The target is a CDI immunity protein domain-containing protein from Bacillus: MIELINVNDLITPEHLPIKNLLDSSLMCNSFKWVLENVSDGNGCGLDYSGGFTFWSDLDDYDKAFYEEEFTGVEVDYRDSQVVIDYETIYKYFQIAVSNYLKTSPNEKEGVYQLLSKMKEAFGL

The starting antibody Fv, with its heavy and light chains each numbered sequentially, is: VH: EVQLVESGAEVKKPGSSVKVSCKASGYTFSDSYIHWVRQAPGQGLEWMGGIDVDSGKTYYAQKFQGRVTITADESTSTAYMELSSLRSEDTAVYYCARSTDPSRYYMDVWGQGTTVTVSS VL: QSALTQPASVSGSLGQSVTISCTGTSSDIWSYRRISWYQQHPGKAPNLMIYEDKRASGVSNRFSGSKSGNTASLTISGLQAEDEADYYCSSKMGTKQLVFGGGTKLTVL

Co-folded model of the target and the binder:
Amino acid sequence: MIELINVNDLITPEHLPIKNLLDSSLMCNSFKWVLENVSDGNGCGLDYSGGFTFWSDLDDYDKAFYEEEFTGVEVDYRDSQVVIDYETIYKYFQIAVSNYLKTSPNEKEGVYQLLSKMKEAFGL
Amino acid sequence: EVQLVESGAEVKKPGSSVKVSCKASGYTFSDSYIHWVRQAPGQGLEWMGGIDVDSGKTYYAQKFQGRVTITADESTSTAYMELSSLRSEDTAVYYCARSTDPSRYYMDVWGQGTTVTVSS
Amino acid sequence: QSALTQPASVSGSLGQSVTISCTGTSSDIWSYRRISWYQQHPGKAPNLMIYEDKRASGVSNRFSGSKSGNTASLTISGLQAEDEADYYCSSKMGTKQLVFGGGTKLTVL
């Protein structure tokens, strides 16, 4: 019903994984948990849907599957994945929080504090 | 030589919290990643989360986020797992296990387990 | 339900070989990376037996692991009575998560 990200909010169609992942997090009552992890610079996964991965989340064996260190956040949804830069990820989370608060307005102060933390963690 | 020794059995009421400790010895604690895995009676193993001791970064299974907190104290070489808002379904044996570089996915040393019983 | 499917039970006679399968239900590559196998005797903690295709320290060469496609296999040759235990596979799942298979009870006849 409520979408955290509308398709029309995507800067490019290749970012579809973040819409699908964030919308899934709402349906699983996990959006705030996702926001908390990402705002700490920690990756997290949604059961069998996908997840968020920072370069600092990878061990040496994982890094061997990449040609080079990526800048930003890797977003996985099912068979699709994309690396999105920090500024663009932050903008998507601002949109998601705005839509989240439409049905959870009493959480406004808490989620805005998490957004501020995310901005600092991303060096923005 | 490498050992993980867990705290003793716990009997808890629904709605309370439990904190299980896991003391490491025989290796450099900060080089490790500590996992928490539980097993309900007659059931399989269930990964709950873990902590990279060096960086302090924590990772949680989605099912337990909001109820589980994992910490580590390097000065005592001890990891902790706290599970809050206990339910009867949380009755299980709780294991700690370590992984070391280069991979955090192979749990090569396990504690003996801590039985937590949740009953009214 | 686990993303890794194991048979609930397998059996074999003393001295024979058995194979326990662990099949991923996802096509993504991390569901089939970092496979490990654990043996658990009743009332005991699990023990790491195999990680990828390598044996953990002190594990008999009767135990071997392999992977083909989305299925990992644990093979135990020269079956002995003490091999009777529960066996779990584990795999990396997504970002920094692990998953265990449902477990397989091995009965030695």

All structures and outcomes here come from comparing computed models, and none has been measured.

In the starting design, heavy K57 forms a salt bridge with target D57, hydrogen-bonds to S56 and the G41 backbone, and rests against N42. Light T95 nestles among target G43, C44, F52 and T53, hydrogen-bonding to the last two, while light K96 lies along target D57 and bonds to its backbone. Does heavy K57I + light T95I + light K96R retain, exceed or fall short of the start's predicted binding?

It falls far short, and the mutant cannot be placed reliably on the target. Both isoleucines remove side chains that made polar bonds, a plausible cost, though no swap can be blamed individually. The start remains the best design so far.

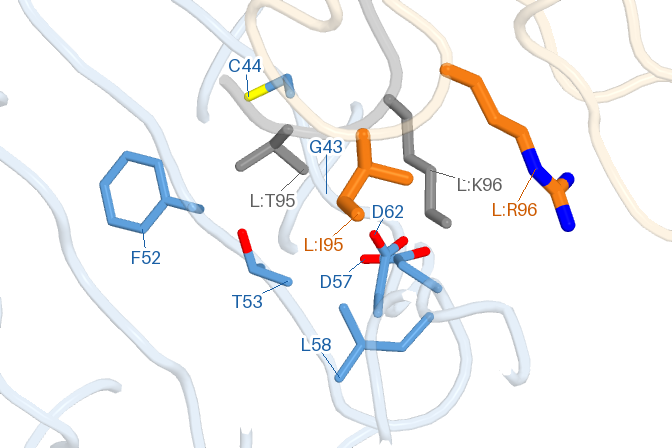
Light T95I and light K96R, with old side chains in gray, new ones in orange, and target residues including F52, T53 and D57 in blue. The close-ups each come from a single predicted structure, whose polar contacts are dashed; the description keeps to bonds found in a majority of the models.

Light S27 hydrogen-bonds to target D79. Is the light S27R mutant predicted to be a stronger binder?

No, it is modelled as a weaker one and is dropped. Arginine might seem a natural partner for an aspartate, but it ends up near target R78. Trading a hydrogen bond for a repulsion between positive charges probably explains the decline.

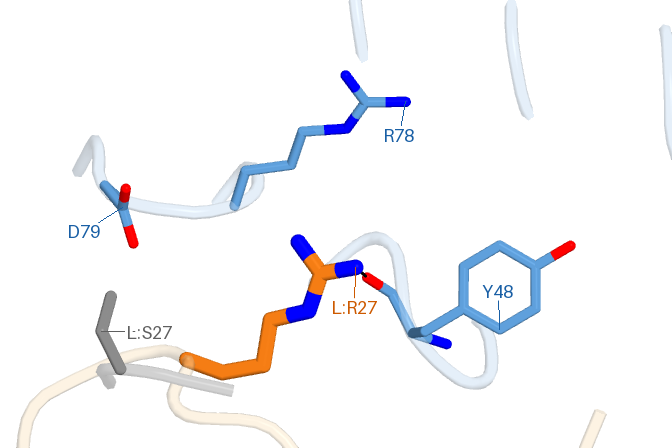
Light S27R beside target Y48, R78 and D79.

Heavy S103 leans on target Y61, and light D28 grazes target D79. Light R34 forms salt bridges with target D59 and D62 and also contacts Y61. Does heavy S103M + light D28H + light R34N disrupt the modelled association?

Yes, predicted association suffers, and the swaps are discarded. Light H28 finds target Y48, but heavy M103 has no lasting partner, and light N34 keeps only the contact with target Y61. Heavy D101 also comes close to target D59. Removing a positive charge beside these acids may be the problem, though the swaps are not tested separately.

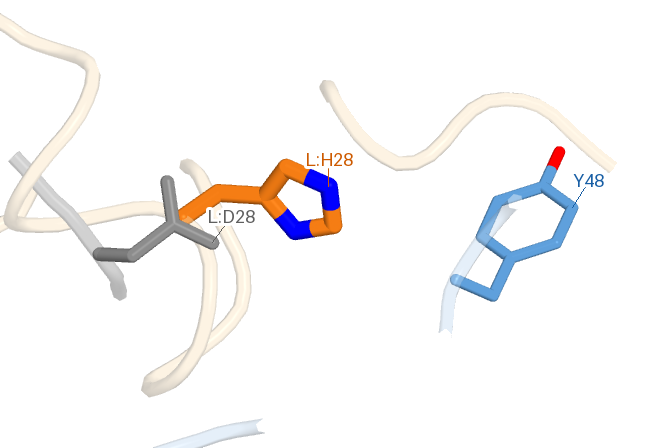
Light D28H with target Y48.

In heavy CDR3, the backbone of R104 hydrogen-bonds to target D59. Heavy Y105 brushes target D59 and D62, and heavy Y106 brushes target Y61. How does the predicted binding of heavy R104E + heavy Y105R + heavy Y106H compare with the start's?

It falls well short, with no dependable pose to inspect. A glutamate near target D59 could be repelled, and replacing both tyrosines could reshape the loop, but these are guesses. The start stays in place.

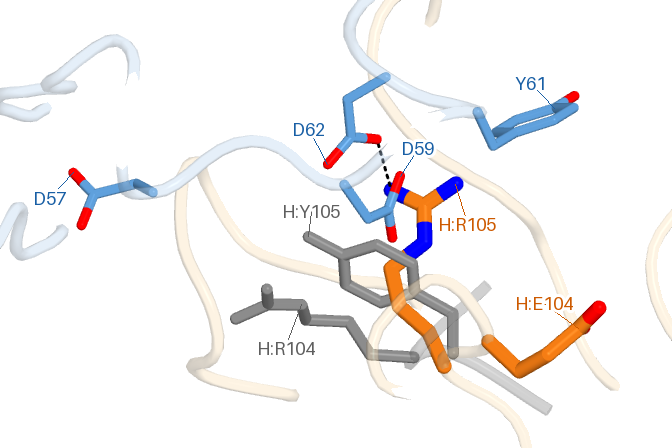
Heavy R104E and heavy Y105R near target D57, D59, Y61 and D62.

Heavy S103 touches target Y61, light K92 pairs with target D62, and light T95 bonds to target T53 and the F52 backbone. Is heavy S103H + light K92R + light T95G expected to bind more strongly?

Yes, it is predicted to be stronger and becomes the best design so far. Light R92 preserves the salt bridge, heavy H103 has no steady contact, and light G95 only skims the target strands at G43 to G45 and G51 to T53. Elsewhere, light I29 meets target Q81. The contacts do not readily explain the gain. Glycine may let light CDR3 settle more comfortably against the strands, but the credit belongs to the set.

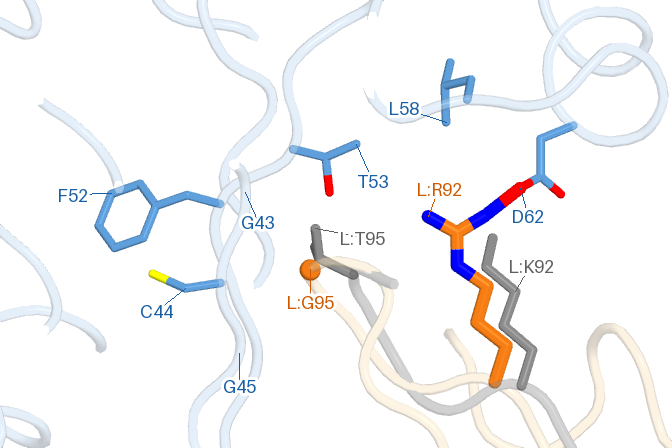
Light T95G and light K92R with target G43 to G45, F52, T53 and D62.

Light I29 now rests on target Q81, light R34 still engages target D59, D62 and Y61, and light G95 skims the strands. Does light I29N + light R34I + light G95F disrupt the predicted association?

Yes, severely: no trustworthy model of the complex emerges, and the mutant is set aside. Phenylalanine may be too bulky for the space glycine occupies, although the other swaps could contribute.

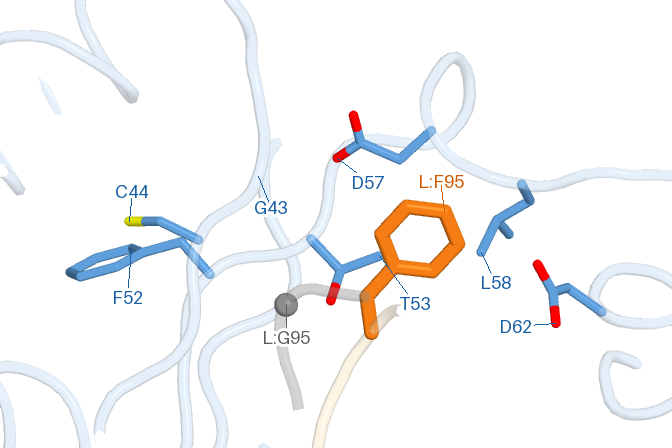
Light G95F among target G43, C44, F52, T53 and D57.

Light G95 lightly touches target G43 to G45 and G51 to T53. Does light G95D alone retain, exceed or fall short of the predicted binding of the best design so far?

It falls far short, again without a reliable pose, and this time one swap is responsible. Aspartate probably crowds the strands while putting a charge where water cannot easily reach it. Glycine stays.

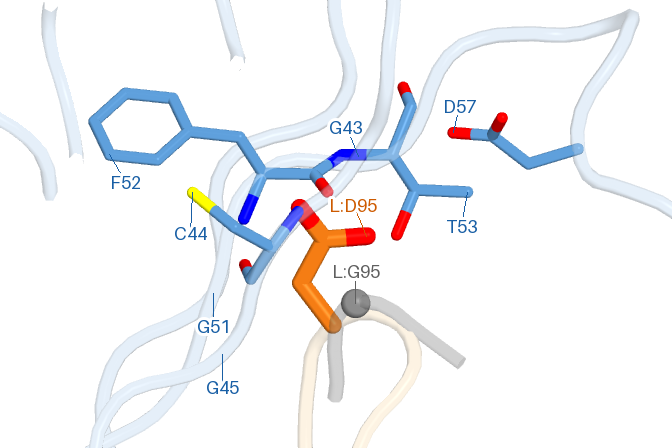
Light G95D laid onto the earlier design's pose, with target G43 to G45, G51 to T53 and D57.

Heavy Y59 has no consistent contact with the target, light R33 just reaches target F65, and light G95 lies by the strands. Is heavy Y59K + light R33I + light G95E a stronger binder in the models?

No, it is predicted to be weaker and is not kept. Heavy K59 comes to rest on target D57, light I33 finds no regular partner, and light E95 approaches target E74. Repulsion between the glutamates is a reasonable suspect, though it is not isolated here.

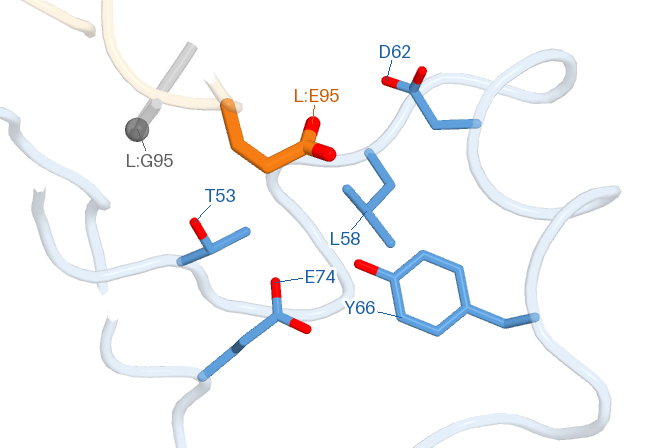
Light G95E with target T53, Y66 and E74, the old binder laid onto the new pose.

Heavy R104 lies against target D59. Light R34 bridges to target D59 and D62 beside Y61, and light G95 still grazes the strands. Does heavy R104N + light R34F + light G95A disrupt the computed association?

No, predicted association is about the same, so the best design so far stands. Light F34 lies against target Y61 and F65, light A95 touches target D57, and heavy N104 scarcely reaches target D59. Aromatic packing, along with a new hydrogen bond from heavy Y105 to target D62, may offset the lost salt bridges. Alanine is tolerated at light 95, at least in this company.

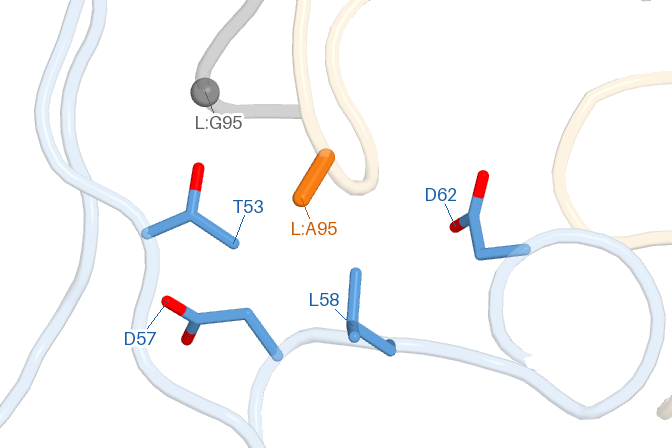
Light G95A with target T53, D57, L58 and D62, the old binder laid onto the new pose.

Light G95 makes only glancing contact with the strands around target C44 and T53. Does light G95V match, beat or trail the best design so far in predicted binding?

It trails, and glycine is kept. Valine does press against target T53, but an added contact need not be an improvement. Its branched side chain probably restricts the loop or holds it away from the strands.

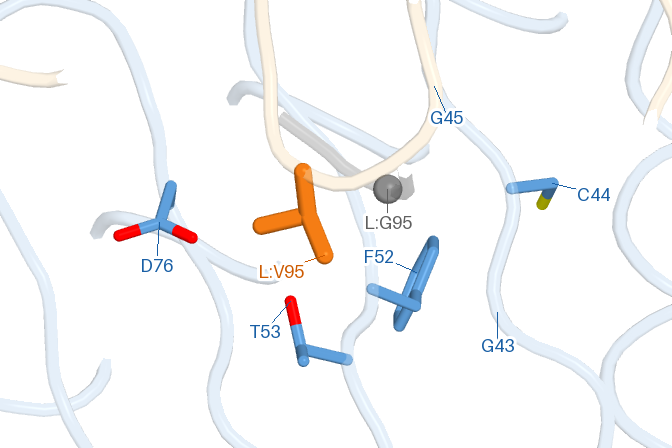
Light G95V beside target G43 to G45, F52, T53 and D76.

Light Y32 has no steady target partner, and light R34 holds its salt bridges to target D59 and D62 while touching Y61. Light G94 faintly contacts target C44, G45, G50, G51 and D76. Is light Y32G + light R34L + light G94P predicted to be a stronger binder?

Yes, it is modelled as stronger, and all three swaps are carried forward. Light L34 fits against target Y61, D62 and F65, light P94 sits on target G50 and D76, and light G32 stays unengaged. The heavy chain's contacts shift too: K57 loses its bonds to target S56 and D57, while heavy T58, P102 and R104 engage target N42, D60 and S56, respectively. Leucine plausibly suits the aromatic patch and proline may stiffen its loop, but their separate contributions are unknown.

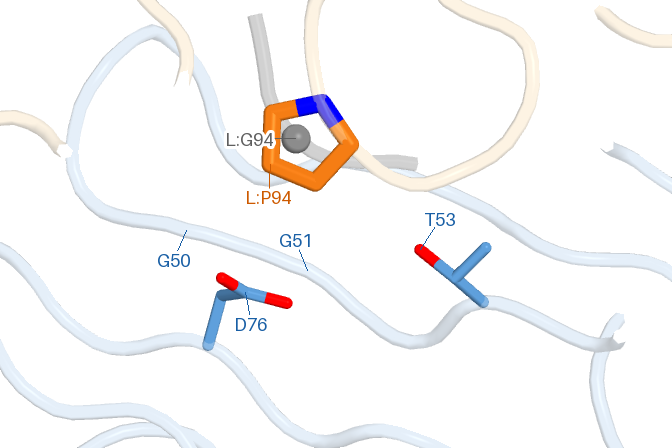
Light G94P with target G50, G51, T53 and D76.

In this new best design so far, light D28 only brushes target Y48 and R78. Does light D28R disrupt the modelled association?

Yes, predicted association weakens, and the swap is dropped. Light R28 hardly reaches target D79, and the newly gained contacts of heavy T58, P102 and R104 disappear, although other hydrogen bonds form. A long, positive side chain near target R78 may nudge the whole binder out of position.

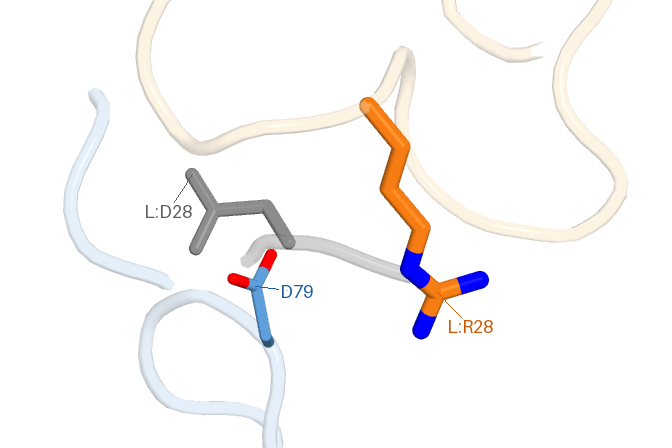
Light D28R with target D79, the old binder laid onto the new pose.

Heavy P102 rests on target D60. Heavy Y105 bonds to the backbone of target D57 and lies against D59, while light R92 forms a salt bridge with target D62. Does heavy P102L + heavy Y105R + light R92S retain, exceed or fall short of the predicted binding of the best design so far?

It falls short and is discarded. Heavy L102 merely grazes target Y61, heavy R105 moves onto that same ring, and light S92 has no stable contact. Losing both the salt bridge and the tyrosine's hydrogen bond probably loosens the hold on this acidic stretch, even though heavy K57 regains its bonds to target S56 and D57.

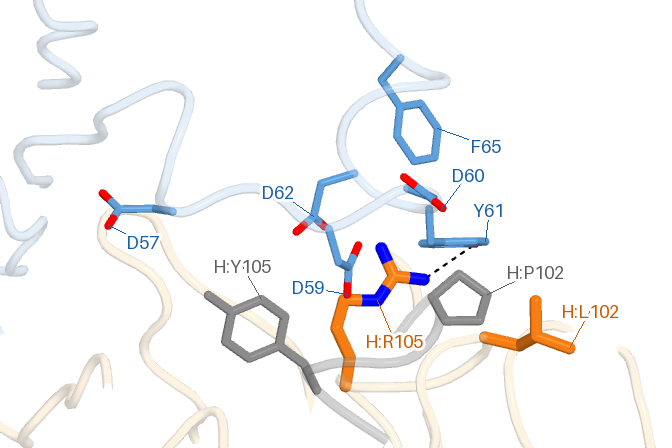
Heavy Y105R and heavy P102L with target D57, D59, D60, Y61 and D62.

Light D28 remains at the fringe of target Y48 and R78. Is the light D28N mutant expected to be a stronger binder?

Yes, it is predicted to bind more strongly, and the swap is kept. Light N28 itself only skims target Y48, S49, G50 and R78, but its neighbor, light I29, gains a backbone-to-backbone hydrogen bond with target R78. Removing the charge while keeping the size may let the loop lie closer to the target.

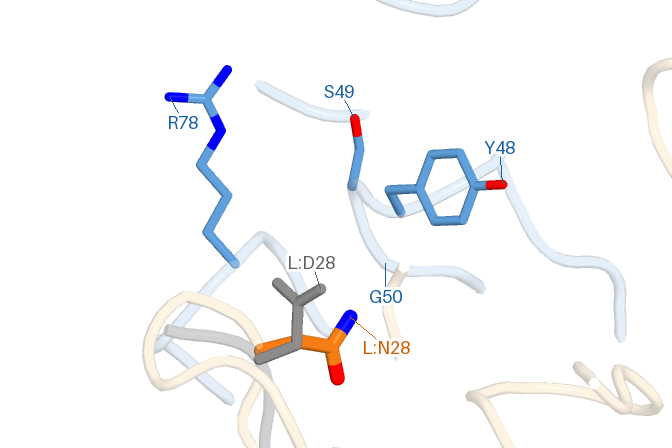
Light D28N beside target Y48, S49, G50 and R78.

This last mutant is the best overall, predicted to bind far better than the start. It carries heavy S103H + light D28N + light Y32G + light R34L + light K92R + light G94P + light T95G, and its sequence is: VH: EVQLVESGAEVKKPGSSVKVSCKASGYTFSDSYIHWVRQAPGQGLEWMGGIDVDSGKTYYAQKFQGRVTITADESTSTAYMELSSLRSEDTAVYYCARSTDPHRYYMDVWGQGTTVTVSS VL: QSALTQPASVSGSLGQSVTISCTGTSSNIWSGRLISWYQQHPGKAPNLMIYEDKRASGVSNRFSGSKSGNTASLTISGLQAEDEADYYCSSRMPGKQLVFGGGTKLTVL

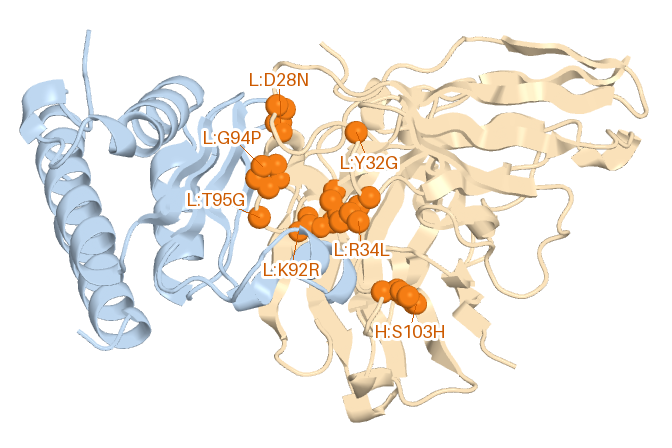
The whole final complex, with the target in pale blue, the binder in pale orange and side chains that differ from the start as orange spheres.

The predictions favor a binder that meets the target's acidic stretch, D57 to D62, with positive charges and hydrogen-bond donors. Light R92 pairs with target D62 and light K96 with target D57, while heavy R104 and Y105 bond to the nearby target backbone. The adjoining target rings, Y61 and F65, take hydrophobic or aromatic partners: light L34 touches both, and heavy P102, H103 and Y106 gather around Y61. Arginine is therefore dispensable at light 34, where the mutants that hold level or improve without it cover both rings. Heavy Q62 and Q65 also contact target W33, though no swap tests them.

Against the target's strands, the models favor close backbone approach: proline at light 94, glycine or perhaps alanine at light 95, and a small, neutral asparagine at light 28. The clearest things to avoid, each shown by a single swap, are aspartate or valine at light 95 and arginine at light 27 or 28, near target R78. The combined swaps also argue, less directly, against larger side chains at light 95 and against stripping several partners from the acidic stretch without compensating contacts.